# A nanobody along the edge of a bacterial lipoprotein

The surface covered by this nanobody was a strand on a bacterial SmpA/OmlA domain-containing lipoprotein, together with the loops at either end and a small patch nearer the start of the chain. All structures and binding outcomes described here were predicted by computer, with no experimental measurements behind them.

The target sequence: MRRFAIAGALALLCACVTVGNKFDPAKADQLTPGTSTIADATRLLGPISAETNMPDGTKLLQWQYSRGTAVGTGSGAHMAILFDTQGRMVRIAHRSTTKVH

The starting nanobody: EVQLVESGGGTVQPGGSLRLSCEVSGTTFDILSMGWDRQAPGKQRELVATISNDGSIKYADSVKGRFAISRDKDKNTVYLEMNNLKPEDTAVYYCDVKTYDRRLGITTRSWGQGTQVTVSS

This is the structural model for those sequences.
Amino acid sequence: MRRFAIAGALALLCACVTVGNKFDPAKADQLTPGTSTIADATRLLGPISAETNMPDGTKLLQWQYSRGTAVGTGSGAHMAILFDTQGRMVRIAHRSTTKVH
Amino acid sequence: EVQLVESGGGTVQPGGSLRLSCEVSGTTFDILSMGWDRQAPGKQRELVATISNDGSIKYADSVKGRFAISRDKDKNTVYLEMNNLKPEDTAVYYCDVKTYDRRLGITTRSWGQGTQVTVSS
Repeated sequence: MRRFAIAGALALLCACVTVGNKFDPAKADQLTPGTSTIADATRLLGPISAETNMPDGTKLLQWQYSRGTAVGTGSGAHMAILFDTQGRMVRIAHRSTTKVH
Repeated sequence: EVQLVESGGGTVQPGGSLRLSCEVSGTTFDILSMGWDRQAPGKQRELVATISNDGSIKYADSVKGRFAISRDKDKNTVYLEMNNLKPEDTAVYYCDVKTYDRRLGITTRSWGQGTQVTVSS
């Protein structure tokens, strides 16, 4: 009985492709403007995808991922959070989720 | 905006070699540096190697002499040759690019999705 050849092909056909590091956008609701730190945000959301240093000394941190299937369905999330010069959260500057059916 | 696609990861035995690559696209901003970070389970993401726009190269002490970074400016691609791999090199390796937007005067450091490197017997 050839146990693995068909399973290997099926796994490739059924596998999701993820770009970025998946995170749960709802966990950003646990962050508090004025109190939460960059360390708190990375603990909740995982590793950042980008860090932009603004001329005024503030930082914009971004988390982003997308996931698709072989049948064209997909999902993703993008979260951008602004931190002040002390590393404390100012606000969520952007959040979006997408689903492609 | 900036898109980073890493490849070349895998599983090797101690003493083995791997070559990572990362293609950078989706940007017209100045590329100030390209490099590689890694993150082992339970640890913080750490610098492995970087190559600056002027050609200056920096390595983490733990990989010096074993890893070699290089780039192809025509293809906006950075490479990491990893030789004599050890179990402690096991981590997710992230492409790391720093860009500069001349119009806004801002710098952005971007990381790819990562590629797994596993060194086990």

Residues are numbered sequentially along each chain, without an antibody numbering scheme. In the starting model, the nanobody's third hypervariable loop, CDR3, ran into its framework alongside the target strand. Binder residues T107, R109 and W111 formed backbone-to-backbone hydrogen bonds with target residues N53, E51 and S49, respectively, much as neighbouring strands do in a beta sheet.

Side chains filled in around that pairing. The binder's T108 hydrogen bonded to and rested against the target's T52, I106 lay on T52 and P55, and W111 covered I48, A50 and E51. From the framework, R45 bonded to the backbone of the target's I48, and Q113 touched G20. Each step made one or two swaps in the current lead, the best design up to that point, and was compared with it.

## CDR1 and the end of CDR3

The first step, F29->S in the binder's CDR1, came out about level with the starting design in the prediction. Neither the phenylalanine nor the serine kept up any contact with the target, which probably explains why so big a change in size mattered so little. F29 stayed.

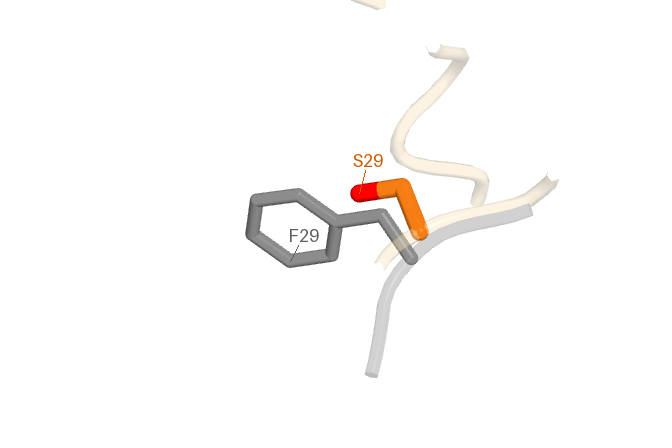
The F29->S swap, with no target residue near enough to draw, in the close-up colours of gray for the old side chain, orange for the new and blue for any target residues. The close-ups each come from a single predicted structure, whose polar contacts are dashed; the description keeps to bonds found in a majority of the models.

S110->V, at the end of CDR3, came out ahead in the prediction and became the current lead. Both serine and valine only grazed the target's S49 and A50. Elsewhere, the binder's Y94 gained a hydrogen bond to the target's N21, while I106 lost its contact with T52 and Q113 lost its contact with G20. Valine branches at its beta carbon and favors an extended backbone, so it may have steadied the pairing strand between R109 and W111.

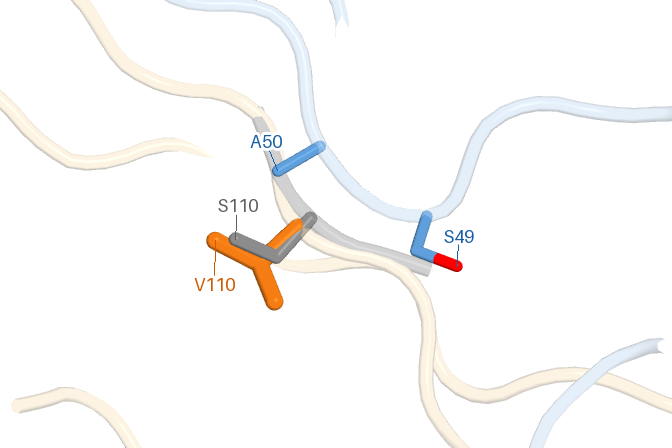
S110->V beside the target's S49 and A50.

## CDR3 along the target strand

Combining G105->Q with R109->Y left the design far behind in the prediction, with no dependable placement on the target. In the lead, G105 had brushed the target's N53 and P55, and R109 had paired with the backbone of E51. The variant lost both a flexible glycine and a positive charge near an acidic residue, and the effects of the two could not be separated. Neither swap was kept.

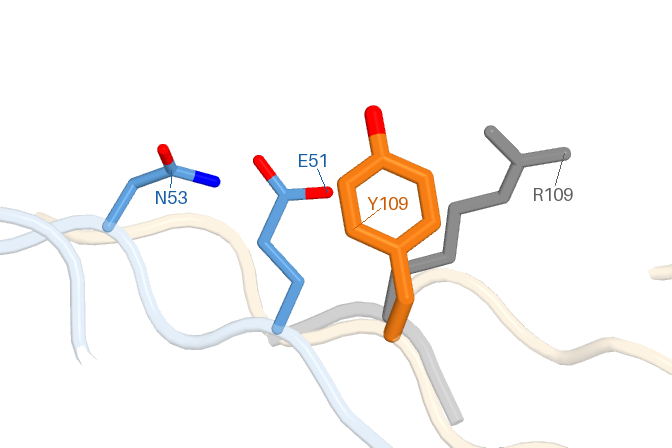
R109->Y near the target's E51 and N53, with the variant laid onto the earlier design's pose.

L104->K with T107->S finished roughly even in the prediction, so the lead was unchanged. The binder's lysine skimmed the target's P55 just as leucine had, and serine preserved the backbone bond to N53. Because that bond uses main-chain atoms, it was reasonable that it survived the removal of threonine's methyl group.

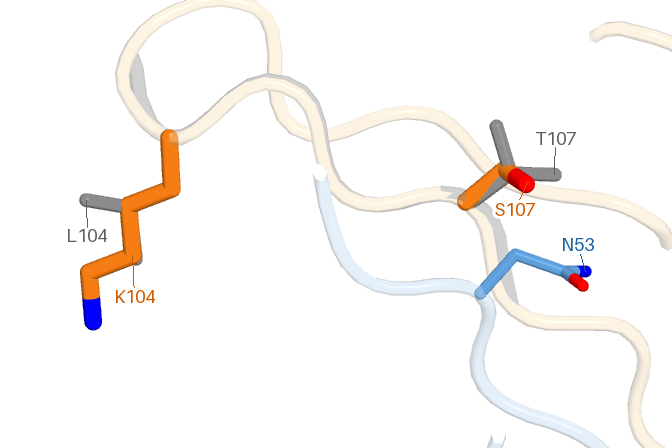
T107->S and L104->K, shown with the target's N53.

The next pair, I106->L and T107->N, also came out level and was set aside. Isoleucine had rested on the target's M54 and P55, whereas leucine rested on T52 and P55. Asparagine maintained the backbone bond to N53. In the binder's framework, Q113 regained its contact with the target's G20 and Y94 lost its bond to N21. The result looked like an exchange of comparable contacts.

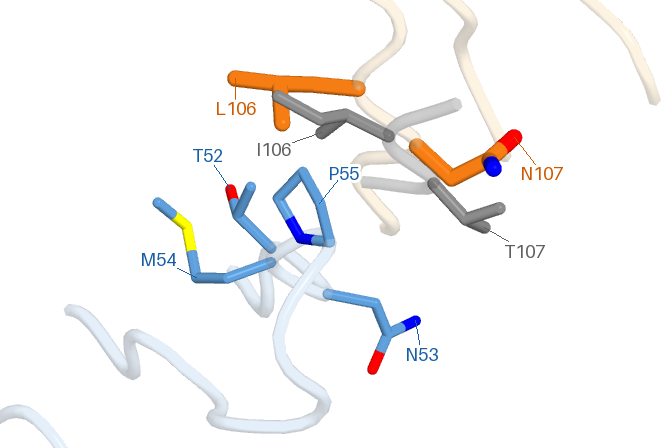
I106->L and T107->N alongside the target's T52, N53, M54 and P55.

With T108->V and R109->N together, the design came out far behind, and the prediction could not settle on a bound arrangement. The binder's T108 had hydrogen bonded to the target's T52, and R109 had paired with E51. Valine has nearly the shape of threonine but no hydroxyl, while asparagine is shorter than arginine and uncharged. Either loss could have been responsible, and the lead kept both original residues.

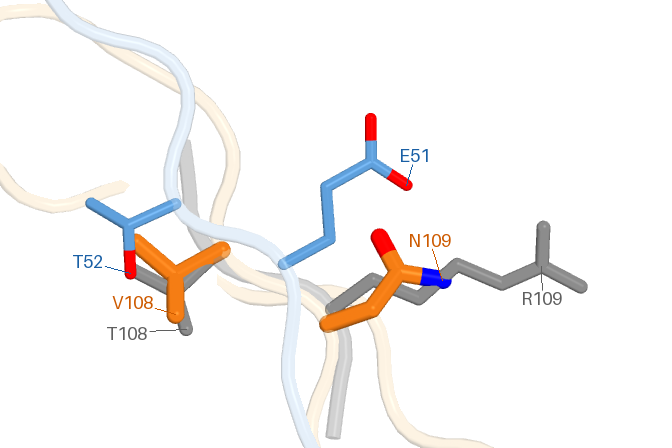
R109->N and T108->V by the target's E51 and T52, with the variant superimposed on the earlier design's pose.

## The positions facing E51 and T52

On its own, R109->S came out behind in the prediction and was dropped. Serine still made the backbone bond to the target's E51, but the surrounding contacts shifted. The binder's I106 and T108 settled against T52, Q113 moved from V19 to G20, and the hydrogen bonds from R45 to I48 and from Y94 to N21 disappeared. Backbone pairing was apparently only part of what arginine offered, and its positive charge may have suited the neighbourhood of the glutamate.

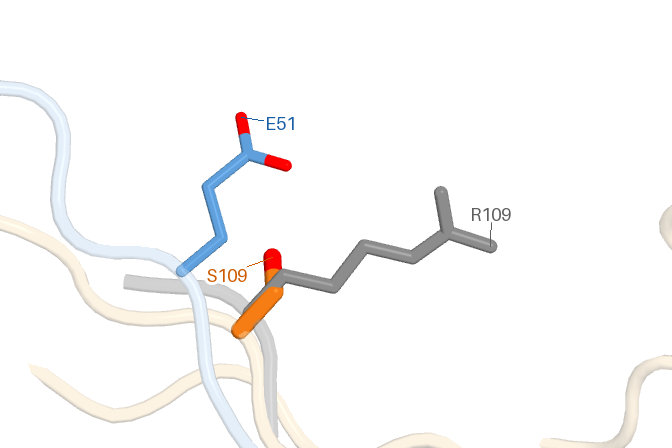
R109->S opposite the target's E51.

T108->L, also made alone, fell far behind in the prediction and was not carried forward. Threonine had supplied a hydrogen bond to the target's T52, while the leucine variant had no reliable position on the target at all. Leucine lacks both the hydroxyl and the beta branch, and it takes up more room. This suggested that the site needed a compact, polar side chain.

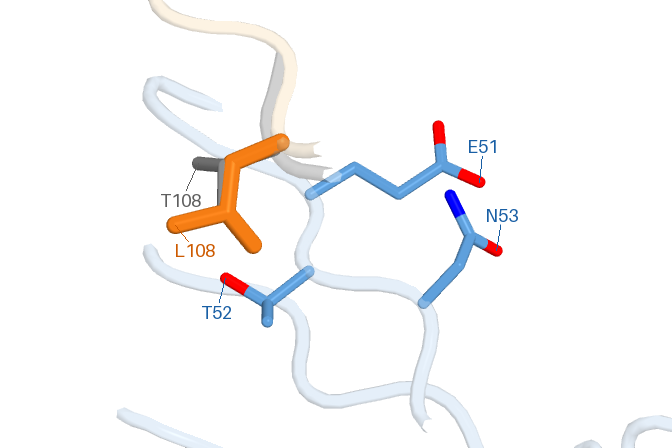
T108->L near the target's E51, T52 and N53, with the variant placed on the earlier design's pose.

R109->Q came out behind the current lead as well, so arginine remained. The backbone bond to the target's E51 persisted, and the contacts offered no explanation for the predicted loss. Glutamine is fairly long and polar but neutral, so its result, alongside that of serine, pointed toward charge as the missing property.

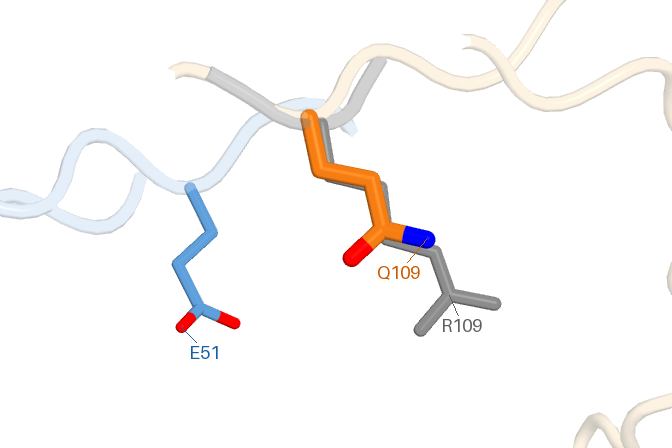
R109->Q opposite the target's E51.

## The loop beside P55

Swapping I106->F put the design ahead in the prediction, and it took over as the current lead. Isoleucine had lain against the target's M54 and P55, and phenylalanine held on to both while also reaching T52. Methionine and proline offer largely nonpolar surfaces that suit an aromatic ring, so broader coverage of this patch was a plausible source of the gain.

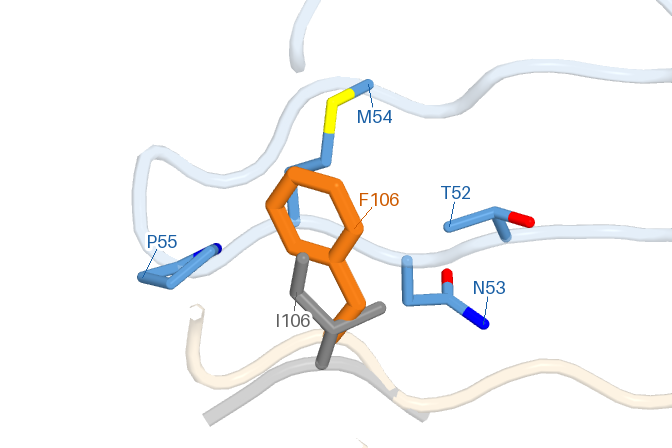
I106->F among the target's T52, N53, M54 and P55.

G105->K came out about even with that new lead and was not adopted. The binder's glycine had been only marginally in touch with the target's N53 and P55, whereas lysine lay against P55, presumably through its hydrocarbon stem. The firmer contact brought no predicted advantage, though it indicated that there was room for a long side chain here.

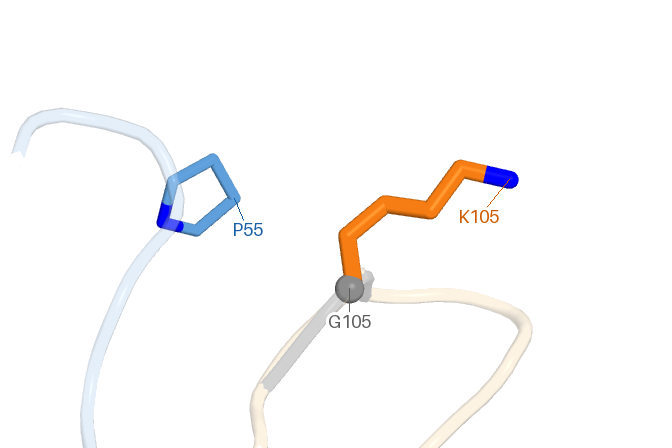
G105->K next to the target's P55.

One position earlier, L104->G came out behind in the prediction, and leucine was retained. Both residues had only a faint contact with the target's P55, so the interface did not account for the difference. Since lysine had been tolerated here in a paired swap, one possibility was that glycine, with no side chain, left the binder's loop too flexible.

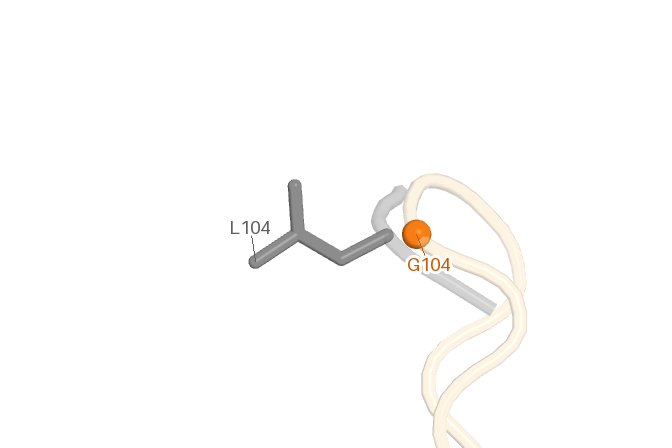
L104->G, with no target residue close enough to be drawn.

## The span from S49 to P55

R109->Y paired with V110->I came out far behind, yielding no trustworthy model of the complex, and was discarded. In the lead, R109 had bonded to the backbone of the target's E51 and V110 had lightly touched S49 and A50. Isoleucine was chemically the milder change, and tyrosine at 109 had already appeared in a variant that lost its placement. That made tyrosine the likelier cause, although it was never tested alone.

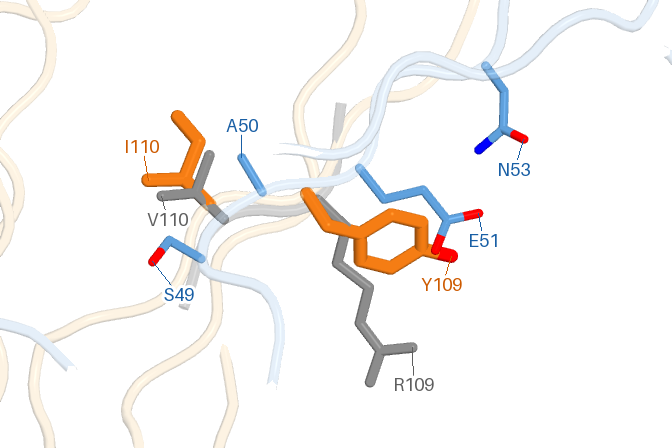
R109->Y and V110->I along the target's S49, A50, E51 and N53, with the variant overlaid on the earlier design's pose.

The prediction for V110->T was essentially a tie, leaving valine in place. Threonine made the same glancing contact with the target's S49 and A50. It shares a hydroxyl with the original serine and a beta branch with valine, so matching valine supported the idea that shape mattered more than polarity at this binder position.

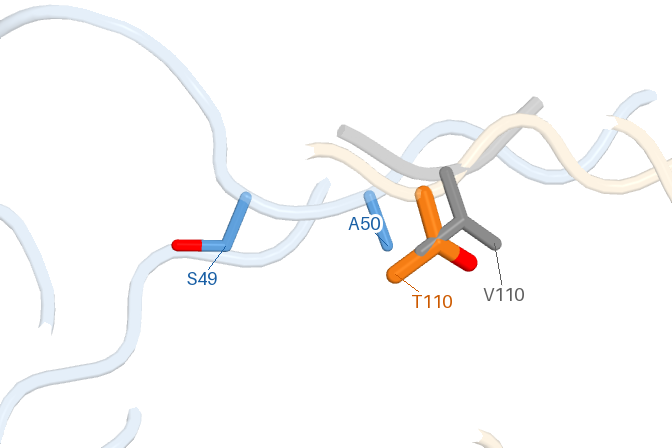
V110->T beside the target's S49 and A50.

G105->S with R109->E landed far behind in the prediction and was rejected. The variant could not be placed with confidence, so neither glycine's light touch on the target's N53 and P55 nor the pairing with E51 had a dependable counterpart. Binder position 105 had already accommodated lysine, which cast more suspicion on the glutamate. A negative charge near the target's E51 could have been repelled, though the pair did not isolate that effect.

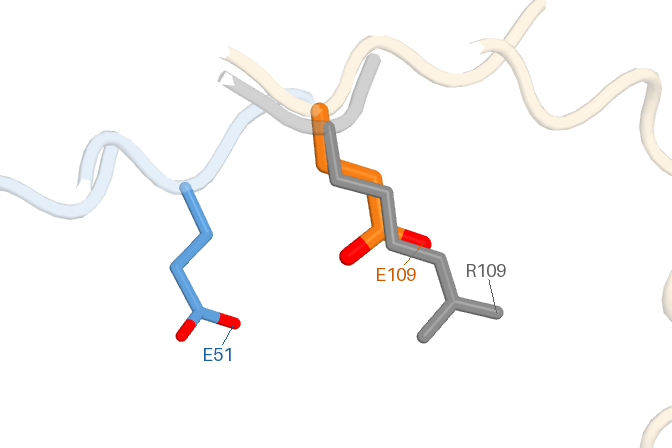
R109->E near the target's E51, with the variant laid over the earlier design's pose.

T107->E together with R109->K came out ahead in the prediction and became the current lead. The binder's glutamate kept the backbone bond to the target's N53, and lysine kept the one to E51, so the contacts did not reveal the source of the gain. Unlike the other replacements at 109, lysine preserved the positive charge. E107 and K109, two apart on a strand, might also have stabilized each other, but neither swap could be credited individually.

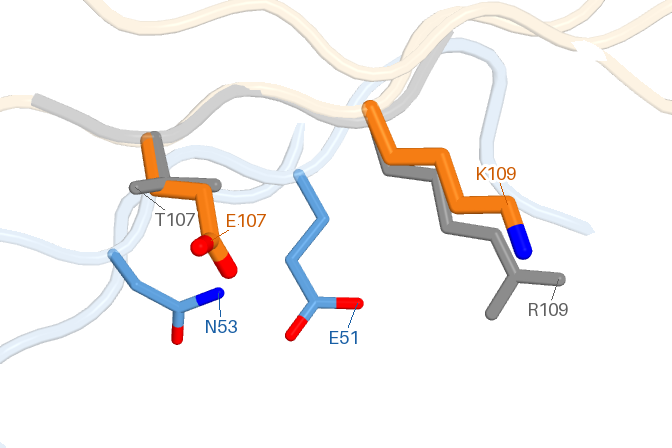
T107->E and R109->K across from the target's N53 and E51.

Tried in this new setting, T108->L again came out far behind, and threonine stayed. T108 had both hydrogen bonded to and nestled against the target's T52, but with leucine no credible bound arrangement emerged. Changing the neighbours had not rescued the swap, strengthening the inference that the difficulty lay at binder position 108 itself.

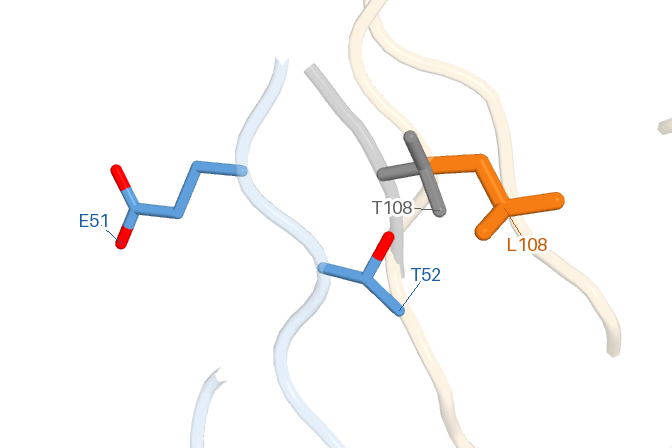
T108->L by the target's E51 and T52, with the variant set onto the earlier design's pose.

F106->A with E107->Y came out on a par with the current lead, which was retained. Where phenylalanine had covered the target's T52, M54 and P55, alanine merely brushed those residues and N53. Tyrosine kept the backbone bond to N53. The binder's L104 moved onto T52 and M54, perhaps making up for the missing ring, while T108 no longer lay against T52. Farther along, Q113 left the target's V19 and made a backbone hydrogen bond with N21, which lost its bond to Y94.

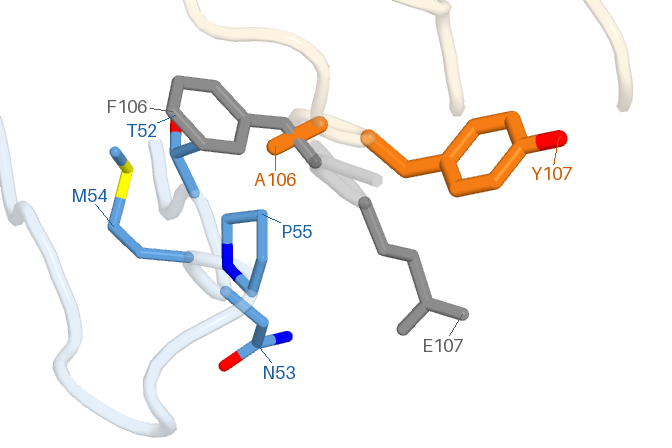
F106->A and E107->Y alongside the target's T52, N53, M54 and P55.

## What this surface wants from a binder

The best design overall carried S110->V, I106->F, T107->E and R109->K. It came out far ahead of the starting nanobody in the prediction, and its interface was modelled with moderate confidence.

The final sequence: EVQLVESGGGTVQPGGSLRLSCEVSGTTFDILSMGWDRQAPGKQRELVATISNDGSIKYADSVKGRFAISRDKDKNTVYLEMNNLKPEDTAVYYCDVKTYDRRLGFETKVWGQGTQVTVSS

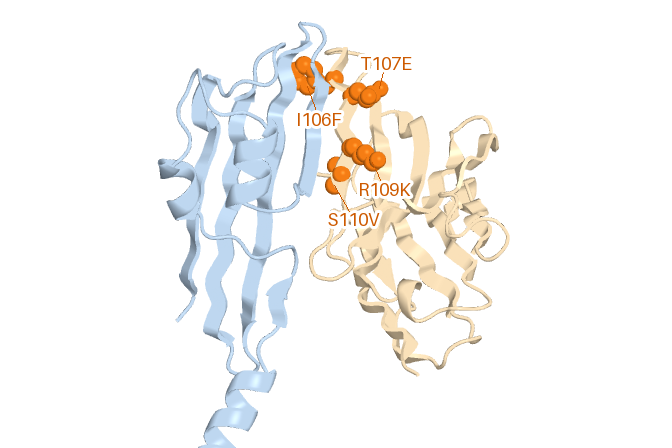
The whole final complex, with the target in pale blue, the binder in pale orange and the side chains that differ from the start as orange spheres.

The predictions favored a binder that paired its backbone with the target's strand, with positions 107, 109 and 111 facing N53, E51 and S49. Framework residues completed the interface: W111 covered the target's I48, S49 and A50, R45 bonded to I48, Y94 bonded to N21, and Q113 rested on V19. Those framework positions were never swapped, so their side-chain preferences remained untested.

Within CDR3, the predictions favored threonine at 108 against the target's T52, and a positively charged lysine or arginine at 109 opposite E51. A beta-branched valine or threonine suited 110. Phenylalanine at 106 did well over T52, M54 and P55, although alanine held level when accompanied by tyrosine at 107 and a repositioned L104. Position 107 accepted varied side chains in paired swaps, and 105 had room for lysine.

The changes to avoid, on these predictions, were glycine at 104, the loss of positive charge at 109, and a purely hydrophobic side chain at 108, leucine above all.